User: Which surface does this antibody Fv cover on its target, a DNA-binding protein from Gammaproteobacteria?

Target: MNRTLLTASELANRIHFSSTYINHALKDTIFLQGQHYIRPFGGRKIFYIWEEIEKEMFKTTVRPMMAIPMAKGGICRG

Starting Fv: VH: QVQLVQSGAEVKKPGSSVKVSCKASGGSFSNSPFHWVRQAPGQGLEWIGRIYPLFGKLNYNQKFKGRATITADKSTSTAYMELSSLRSEDTAVYYCARQEPFPELEGIYWGQGTLVTVSS VL: QIQLTQSPSSLSASVGDRVTITCSASSSVNSMYWYQQKPGKAPKAWIYYASTLQSGVPSRFSGSGSGTDYTLTISSLQPEDFATYYCQQNSGGEDTFGGGTKVEIK

Computed backbone of the complex, before any changes:
């Protein structure tokens, strides 16, 4: 499967969040290493995997009121 | 301006529940995670949990798992935190906080707090 | 969960002093957030993303650090800066706060 690798700045342009918010608030909370981003050669550089980011955004379509208790472990997100 | 206005103080009996509301104005409600934090008298800040409305994700402090329920209503721009099986140790000021992800308003904004007193 | 240790827990200082508060994480975090709280008031966001000042925060405040070790520095303490300062991290799915640092007169 082809993977589109994006810097934080390139991802920010696509999803309209600041790159600092992506790196400081979404990385390792919503966007997970190995799944949504990689560190090539184990270095400091981070590339986000667009196809996985896109899946995350569509997988969790938000309704006007979102009430999924932790006890349900993310079952059936819509 | 981003503003968060919380519901008023409550006095509760042990074993009951409380639901605190946090109405947001300004910024983008759907794109902003909301946090709930409490502070017992004379104590530090304690994180309860957070909701990411955009991603439909919830995270809770394990201490409150099973007692705390965090929800959000996009149509009224209001976040909620419900704490059940209240004990005297749950007496605290409960705060909501909101992180804005967009450059023009980027930052973290706090509500005024809601005192919940649990007494027998 | 990642534990944050603030140091010192309290300090006494004079107007004009340089004050440094540290926050050490038990494992590496993406960022550090700092809040100022005065008695009877809600916390106020002060520094986010380790080093970015919230709008309205005086330039005498600065933040620095990465990984596990972060600092908040006041270059020249002013009377309005006497408060409790908290650090907070958001890595690993659960947020935690430091225990706070109370900055007192004298």
């Amino acid at each position: 499967m082809n993977r589109t690798l994006l810097t934080a700045s390139e991802l920010a342009n696509r999803i309209h969040f600041s790159s600092t918010y992506i790196n400081h608030a979404l990385k390792d909370t919503i966007f997970l290493q190995g799944q949504h981003y990689i560190r090539p050669f184990g270095g400091r550089k981070i590339f986000y995997i667009w196809e996985e980011i896109e899946k995350e955004m569509f997988k969790t379509t938000v309704r006007p009121m979102m009430a999924i208790p932790m006890a349900k472990g993310g079952i059936c997100r819509g | 301006q981003v503003q968060l206005v919380q519901s008023g103080a409550e006095v509760k009996k042990p074993g009951s529940s409380v639901k605190v509301s946090c109405k947001a104005s300004g910024g983008s409600f759907s794109n902003s995670p909301f946090h709930w934090v409490r502070q017992a008298p004379g104590q530090g800040l304690e994180w309860i949990g957070r909701i990411y409305p955009l991603f439909g994700k919830l995270n809770y402090n394990q201490k409150f798992k099973g007692r705390a329920t965090i929800t959000a209503d996009k149509s009224t721009s209001t976040a909620y935190m419900e704490l059940s099986s209240l004990r005297s140790e749950d007496t605290a000021v409960y705060y909501c906080a909101r992180q804005e992800p967009f450059p023009e308003l980027e930052g973290i904004y706090w509500g005024q707090g809601t005192l919940v007193t649990v007494s027998s | 969960q990642i534990q944050l240790t603030q140091s010192p827990s309290s300090l006494s200082a004079s107007v004009g002093d340089r004050v440094t508060i540290t926050c050490s994480a038990s494992s590496s975090v993406n960022s550090m957030y700092w809040y100022q709280q005065k008695p009877g008031k809600a916390p106020k966001a002060w520094i986010y993303y380790a080093s970015t000042l919230q709008s309205g925060v005086p330039s005498r405040f600065s933040g620095s650090g990465s990984g596990t070790d972060y600092t908040l520095t006041i270059s020249s303490l002013q009377p309005e800066d006497f408060a409790t300062y908290y650090c907070q991290q958001n890595s690993g799915g659960e947020d935690t706060f430091g225990g706070g640092t109370k900055v007192e007169i004298k």

Model: Mainly the loops and helix from His16 to Phe31, plus a second helix around Glu56 and Met57. VH covers hydrophobic side chains such as target Phe17, Leu26 and Ile30, while VL sits around target His24. Numbering is sequential along each chain. All structures and changes in binding here are predictions, not measurements.

User: What happens with leucine in place of both VH Pro53 and VH Phe102?

Model: Pro53, in CDR-H2, grazes target Val62, and Phe102, in CDR-H3, rests against target His16 and Phe17. Predicted affinity rises sharply, making this mutant the incumbent, the base for further substitutions. Neither leucine holds a steady contact. The Fv shifts, VH Tyr52 moves its hydrogen bond from target Thr29 to Tyr21, and VH Pro101 and Pro103 let go of target Ser18. These contacts do not readily explain the gain.

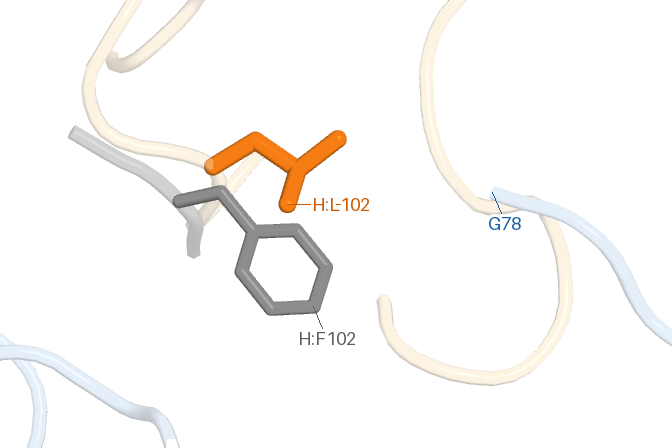
Leucine (orange) in place of VH Phe102 (gray, overlaid on the new pose), with target Gly78 (blue). Only one of the repeated predictions is pictured each time, with dashes for its possible hydrogen bonds; the text goes by what most predictions agree on, which may be fewer bonds.

User: And tryptophan in place of VL Asn30, with serine in place of VL Tyr49?

Model: Asn30 hydrogen-bonds to target Asn23, His24 and Lys27; Tyr49 lies against target Thr20, Tyr21 and His24. Computed binding drops steeply, and no reliable pose emerges. Tryptophan may be too bulky, or serine too small to cover the helix.

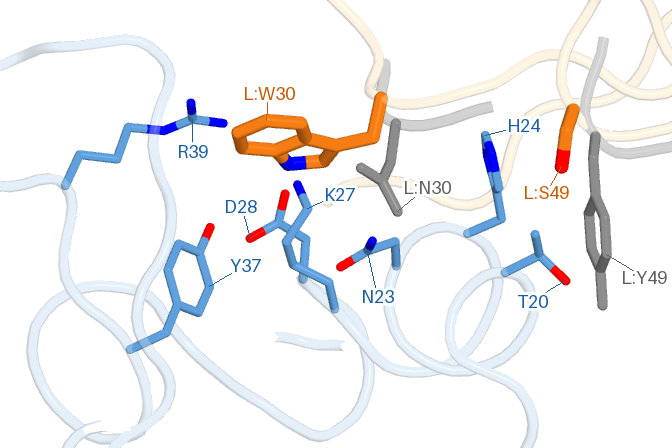
Substitutions to VL Trp30 and Ser49, with target Thr20, His24 and Lys27.

User: In VH, what about aspartate in place of Gly27, isoleucine in place of Asn31 and phenylalanine in place of Lys57?

Model: Gly27 has no lasting contact, Asn31 brushes target Phe17 and Tyr21, and Lys57 touches target Ile30 and salt-bridges Glu56, close to Lys59. The predicted loss is large. With the Fv's placement uncertain, no one substitution can be blamed.

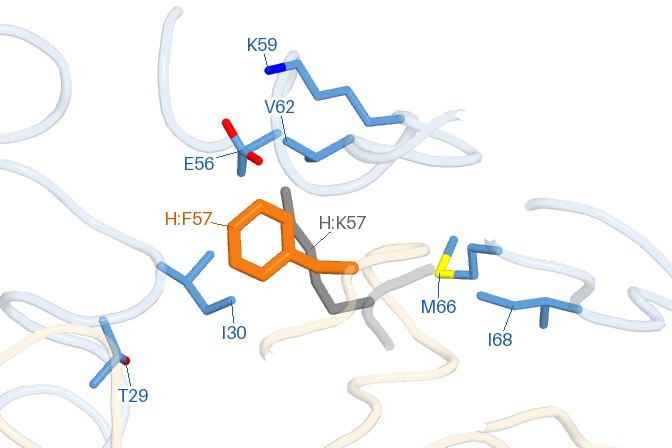
Phenylalanine in place of VH Lys57, with target Ile30, Glu56 and Lys59.

User: Phenylalanine in place of VH Tyr52 and tyrosine in place of VH Leu58?

Model: Tyr52 hydrogen-bonds to target Tyr21 and contacts Leu26 and Ile30; Leu58 meets target Met66 and Ile68. The pair is predicted to weaken binding greatly, leaving no dependable structure. Removing the hydrogen-bonding hydroxyl of Tyr52 may contribute.

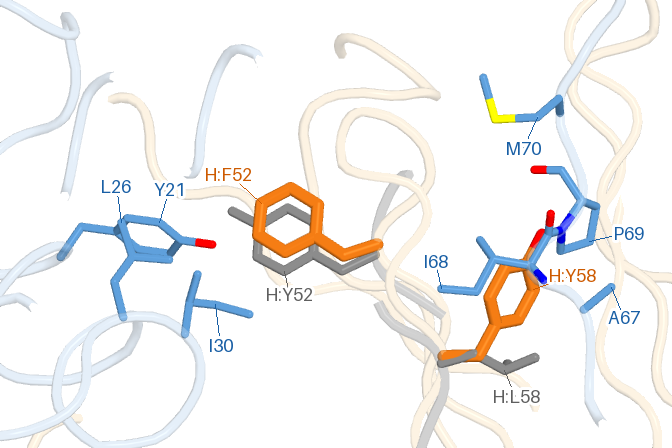
Substitutions to VH Phe52 and Tyr58, with target Tyr21, Ile30 and Ile68.

User: In VH, valine in place of Ser28, aspartate in place of Leu54 and phenylalanine in place of Leu58?

Model: Ser28 has no steady partner, Leu54 leans on target Phe17, and Leu58 on target Met66 and Ile68. Predicted affinity falls far, with the pose unresolved. A charge beside the Phe17 ring would plausibly be costly to bury.

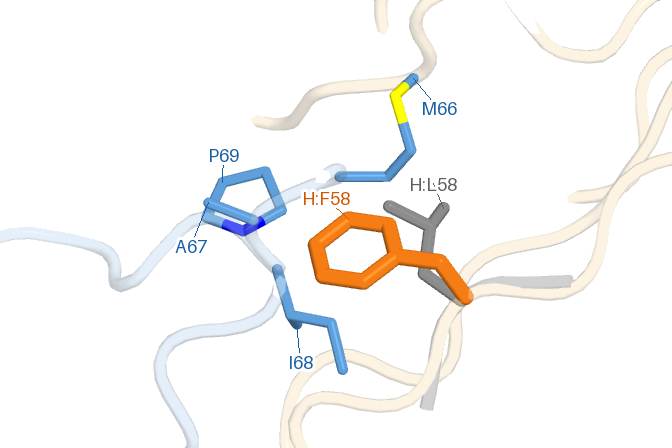
Phenylalanine in place of VH Leu58, with target Met66 and Ile68.

User: Phenylalanine in place of VH Tyr52, now with methionine in place of VH Gln99 and alanine in place of VL Gln54?

Model: Tyr52 and Gln99 both engage target Tyr21, while Gln54 has no regular contact. Computed binding goes down heavily, without a trustworthy pose. Both mutants lacking the Tyr52 hydroxyl fare badly, suggesting that it matters, though neither isolates it.

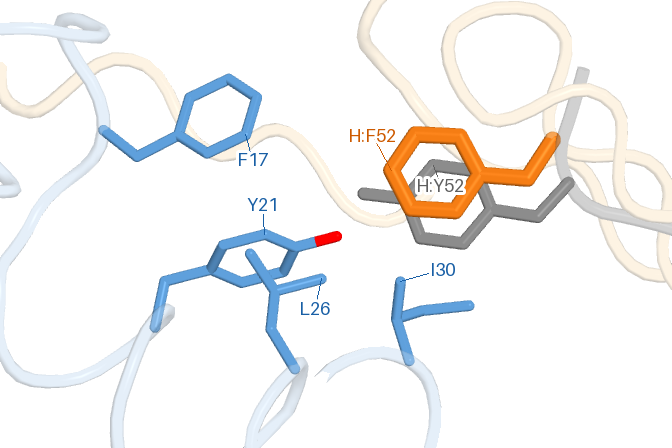
Phenylalanine in place of VH Tyr52, with target Tyr21, Leu26 and Ile30.

User: How about arginine in place of VH Phe55 and glutamine in place of VH Glu106?

Model: Phe55 nestles among target Leu26, Ile30, Phe31 and Met57; Glu106 skims target Ser18 and Tyr21. This is predicted to impair binding severely. The new contacts are uncertain, but that greasy patch probably suits a charged arginine poorly.

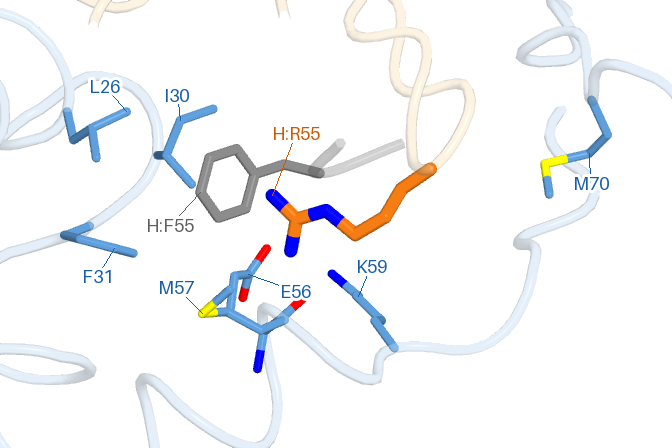
Arginine in place of VH Phe55, with target Leu26, Phe31 and Met57.

User: Phenylalanine in place of both VH Ser28 and VH Leu53, plus arginine in place of VL Tyr49?

Model: Only Tyr49 steadily touches the target, at Thr20, Tyr21 and His24. A large predicted loss follows, with no settled pose. Pressing a charge against that helix face could be responsible.

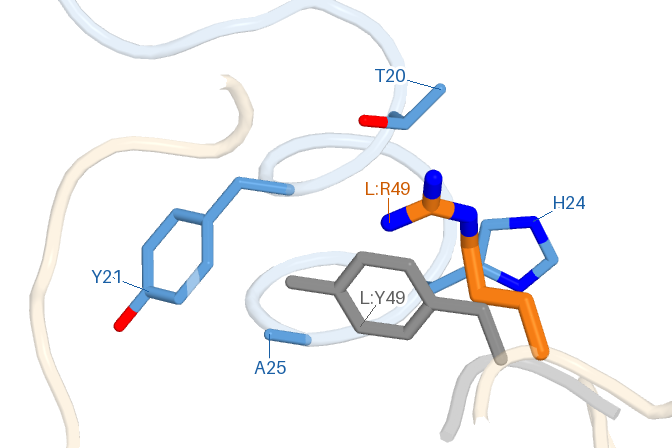
Arginine in place of VL Tyr49, with target Thr20, Tyr21 and His24.

User: Isoleucine in place of VH Gly27 and arginine in place of VH Ser30?

Model: Neither CDR-H1 residue keeps a target contact. Predicted affinity nevertheless falls sharply, and the Fv cannot be placed reliably. Contacts offer no explanation; the loop may need glycine's flexibility.

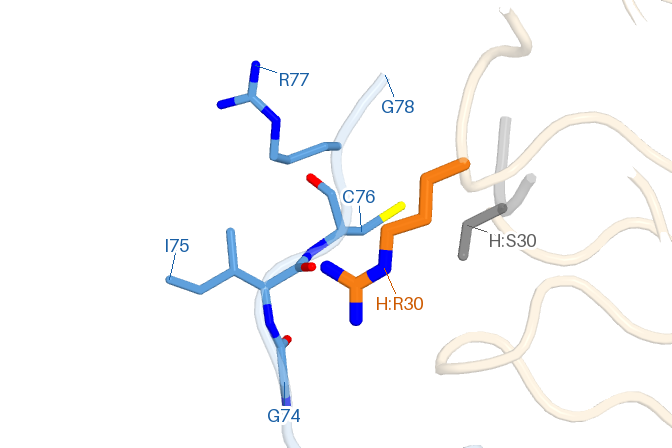
Arginine in place of VH Ser30, with target Gly74 through Gly78.

User: Leucine in place of VH Ser30, valine in place of VH Pro101 and histidine in place of VL Tyr49?

Model: Ser30 lacks a partner, Pro101 sits against target Phe17 and Tyr21, and Tyr49 covers target Thr20, Tyr21 and His24. The mutant is predicted to weaken binding greatly and yields no clear pose. Losing proline's rigidity might loosen CDR-H3.

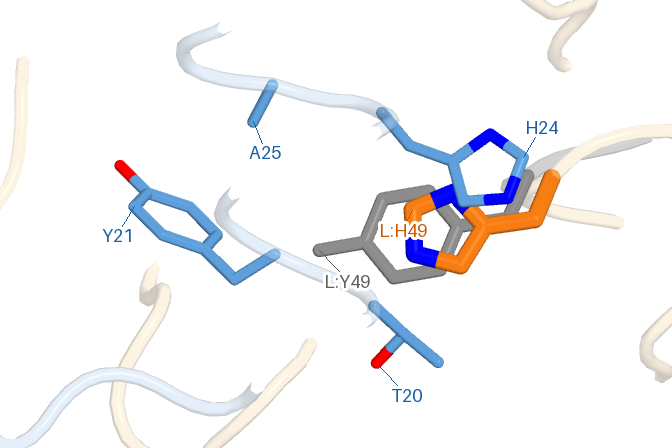
Histidine in place of VL Tyr49, with target Thr20, Tyr21 and His24.

User: What of tryptophan in place of VH Leu102 and valine in place of VL Tyr33?

Model: Leu102 has no stable contact, and Tyr33 only grazes target His24 and Ala25. Computed binding goes far down, with the arrangement unresolved. Such sparse contacts explain little, though tryptophan may crowd the loop.

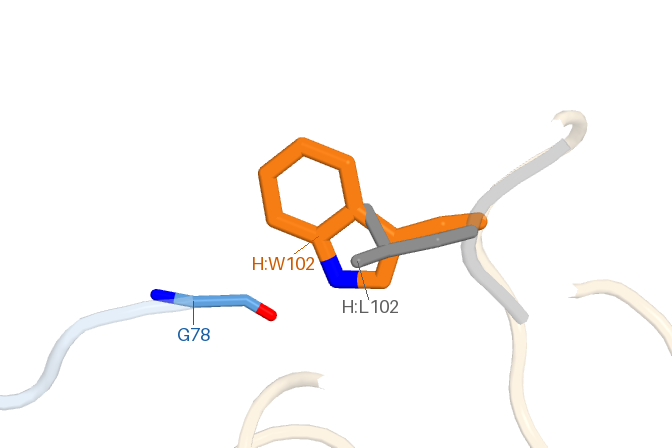
Tryptophan in place of VH Leu102, with target Gly78.

User: Histidine in place of VH Ser28, arginine in place of VH Leu58 and phenylalanine in place of VL Tyr49?

Model: Ser28 holds nothing steadily, Leu58 touches target Met66 and Ile68, and Tyr49 target Thr20, Tyr21 and His24. The predicted loss is large and the pose doubtful. All three mutants replacing Leu58 do poorly, so leucine may fit best, but each carries other substitutions.

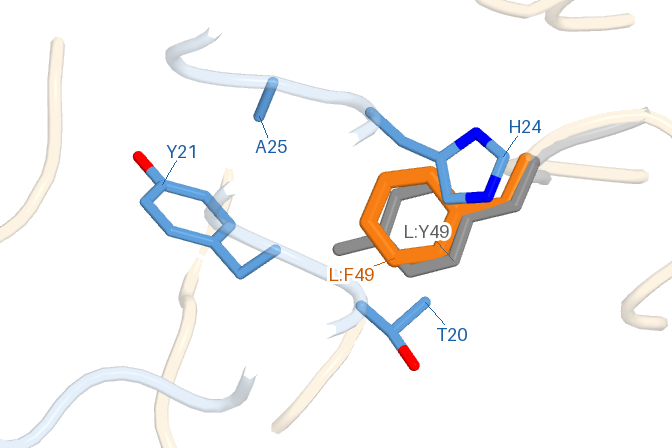
Phenylalanine in place of VL Tyr49, with target Thr20, Tyr21 and His24.

User: Asparagine in place of VH Leu53 and serine in place of VH Pro101?

Model: Leu53 has no persistent contact, while Pro101 meets target Phe17 and Tyr21. Predicted affinity falls steeply, without a credible pose. As with valine, losing the proline ring against two aromatics is a plausible cause.

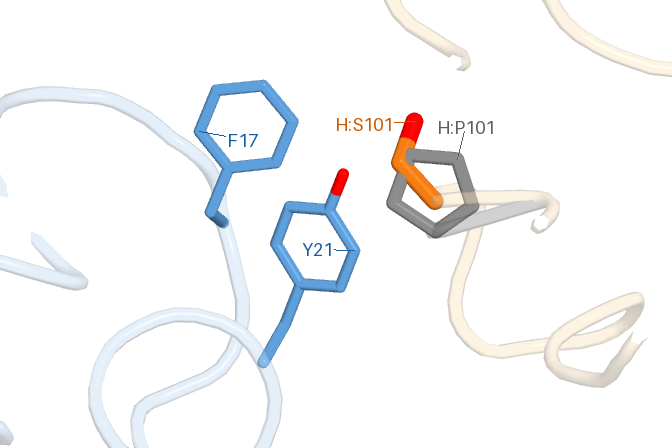
Serine in place of VH Pro101, with target Phe17 and Tyr21.

User: Serine in place of VH Leu102 and isoleucine in place of VL Asn30?

Model: Leu102 lacks a steady partner; Asn30 hydrogen-bonds to target Asn23, His24 and Lys27. The pair is predicted to improve binding, and this mutant becomes the incumbent. Ser102 brushes target His16 through Ser18, and VL Ile30 rests on target Asp28. In the shifted pose, VH Pro101 regains its backbone hydrogen bond with target Ser18, VH Pro103 reaches target His16, and VH Leu54 meets target Met57, while VL Ser31 and Asn90 release target His24. Better seating of VH may outweigh those lost bonds.

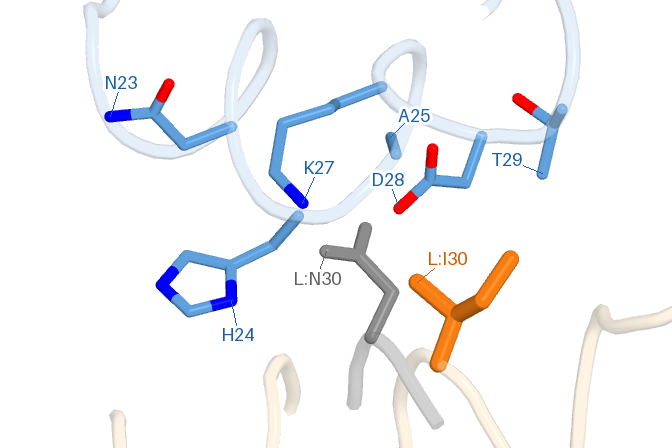
Isoleucine in place of VL Asn30, with target His24, Lys27 and Asp28.

User: Tyrosine in place of VH Phe55 and isoleucine in place of VH Glu106?

Model: Phe55 contacts target Leu26, Ile30, Phe31, Glu56 and Met57, and Glu106 now hydrogen-bonds to target Ser18 and Thr20. Computed binding goes down sharply, leaving the new contacts unknown. The hydrophobic patch may reject a hydroxyl, and isoleucine cannot make glutamate's hydrogen bonds.

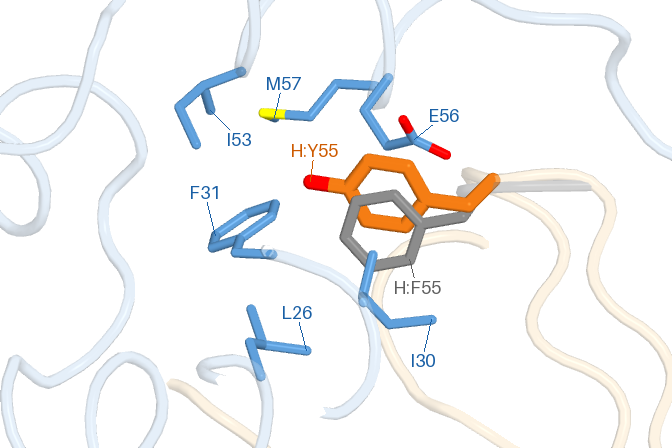
Tyrosine in place of VH Phe55, with target Leu26, Phe31 and Met57.

User: In VH, methionine in place of Ile51, serine in place of Glu104 and leucine in place of Glu106?

Model: Ile51 has no firm contact; Glu104 hydrogen-bonds to target His16, and Glu106 to target Ser18 and Thr20. These substitutions are predicted to impair binding severely. Met51 and Ser104 hold nothing steadily, and Leu106 only skims target Ser18, Thr20 and Tyr21. The Fv shifts: VH Pro33 gains target Tyr21, but VH Leu54 and Pro103 lose target Met57 and His16. The missing glutamate hydrogen bonds are a likely cause.

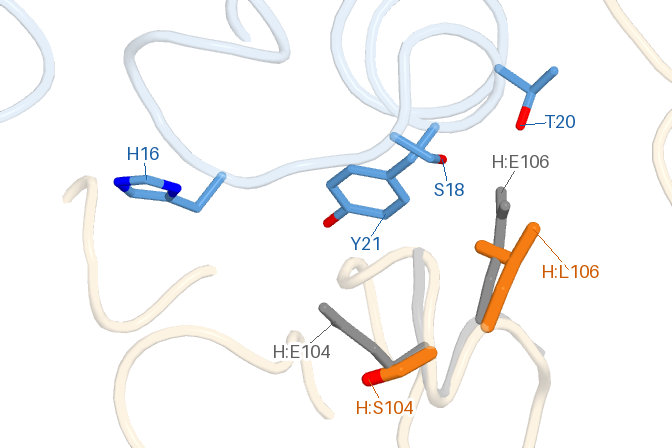
Substitutions to VH Leu106 and Ser104, with target His16, Ser18 and Thr20.

User: Aspartate in place of VH Gly56, valine in place of VL Ile30 and leucine in place of VL Tyr49?

Model: Gly56 grazes target Thr60, VL Ile30 touches target Asp28, and Tyr49 covers target Thr20, Tyr21 and His24. Predicted affinity rises, giving a new incumbent. Asp56 presses on target Thr60 and salt-bridges Arg63, Val30 contacts target Asp28 and Thr29, and Leu49 meets target Thr20, His24 and Ala25. As the pose moves, VH Lys57 loses its salt bridge to target Glu56, and VH Glu106 its bond to target Thr20. The new charge pair and aliphatic packing may more than compensate, though their shares cannot be separated.

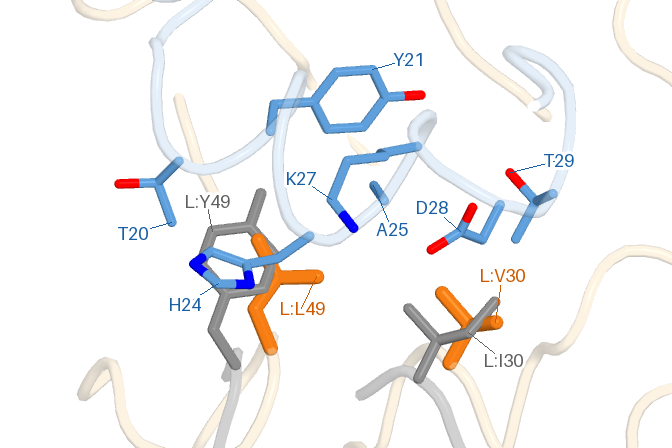
Substitutions to VL Leu49 and Val30, with target Thr20, His24, Ala25, Asp28 and Thr29.

User: Which design ranks highest overall?

Model: That incumbent, with a confidently modelled interface and a large predicted gain over the start. It carries VH Leu53, Asp56 and Ser102, and VL Val30 and Leu49.

Its sequence: VH: QVQLVQSGAEVKKPGSSVKVSCKASGGSFSNSPFHWVRQAPGQGLEWIGRIYLLFDKLNYNQKFKGRATITADKSTSTAYMELSSLRSEDTAVYYCARQEPSPELEGIYWGQGTLVTVSS VL: QIQLTQSPSSLSASVGDRVTITCSASSSVVSMYWYQQKPGKAPKAWIYLASTLQSGVPSRFSGSGSGTDYTLTISSLQPEDFATYYCQQNSGGEDTFGGGTKVEIK

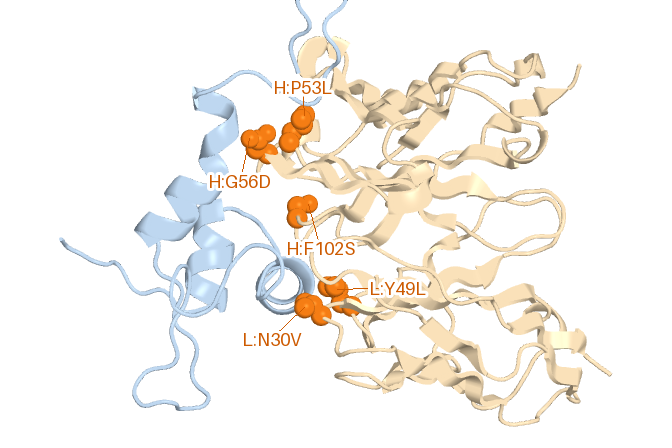
The whole complex, target pale blue and Fv pale orange, with side chains differing from the start as orange spheres.

User: What does this target want from a binder?

Model: The substitutions come in groups, so preferences at single positions are inferences. The predictions favor a nonpolar VH core: Phe55 among target Leu26, Ile30, Phe31 and Met57, Leu54 on target Phe17 and Met57, Pro101 against target Phe17 and Tyr21, and Leu58 beside target Ala67. Around it they favor polar partners, with VH Tyr52, Glu104 and Glu106 hydrogen-bonding to target Tyr21, His16 and Ser18 respectively, and VH Asp56 pairing with target Arg63. Modest aliphatic side chains suit VL positions 30 and 49, and a small residue suits VH position 102. They disfavor charges or hydroxyls in the core, removal of those VH hydrogen-bonding groups, and tryptophan at VL position 30 or VH position 102.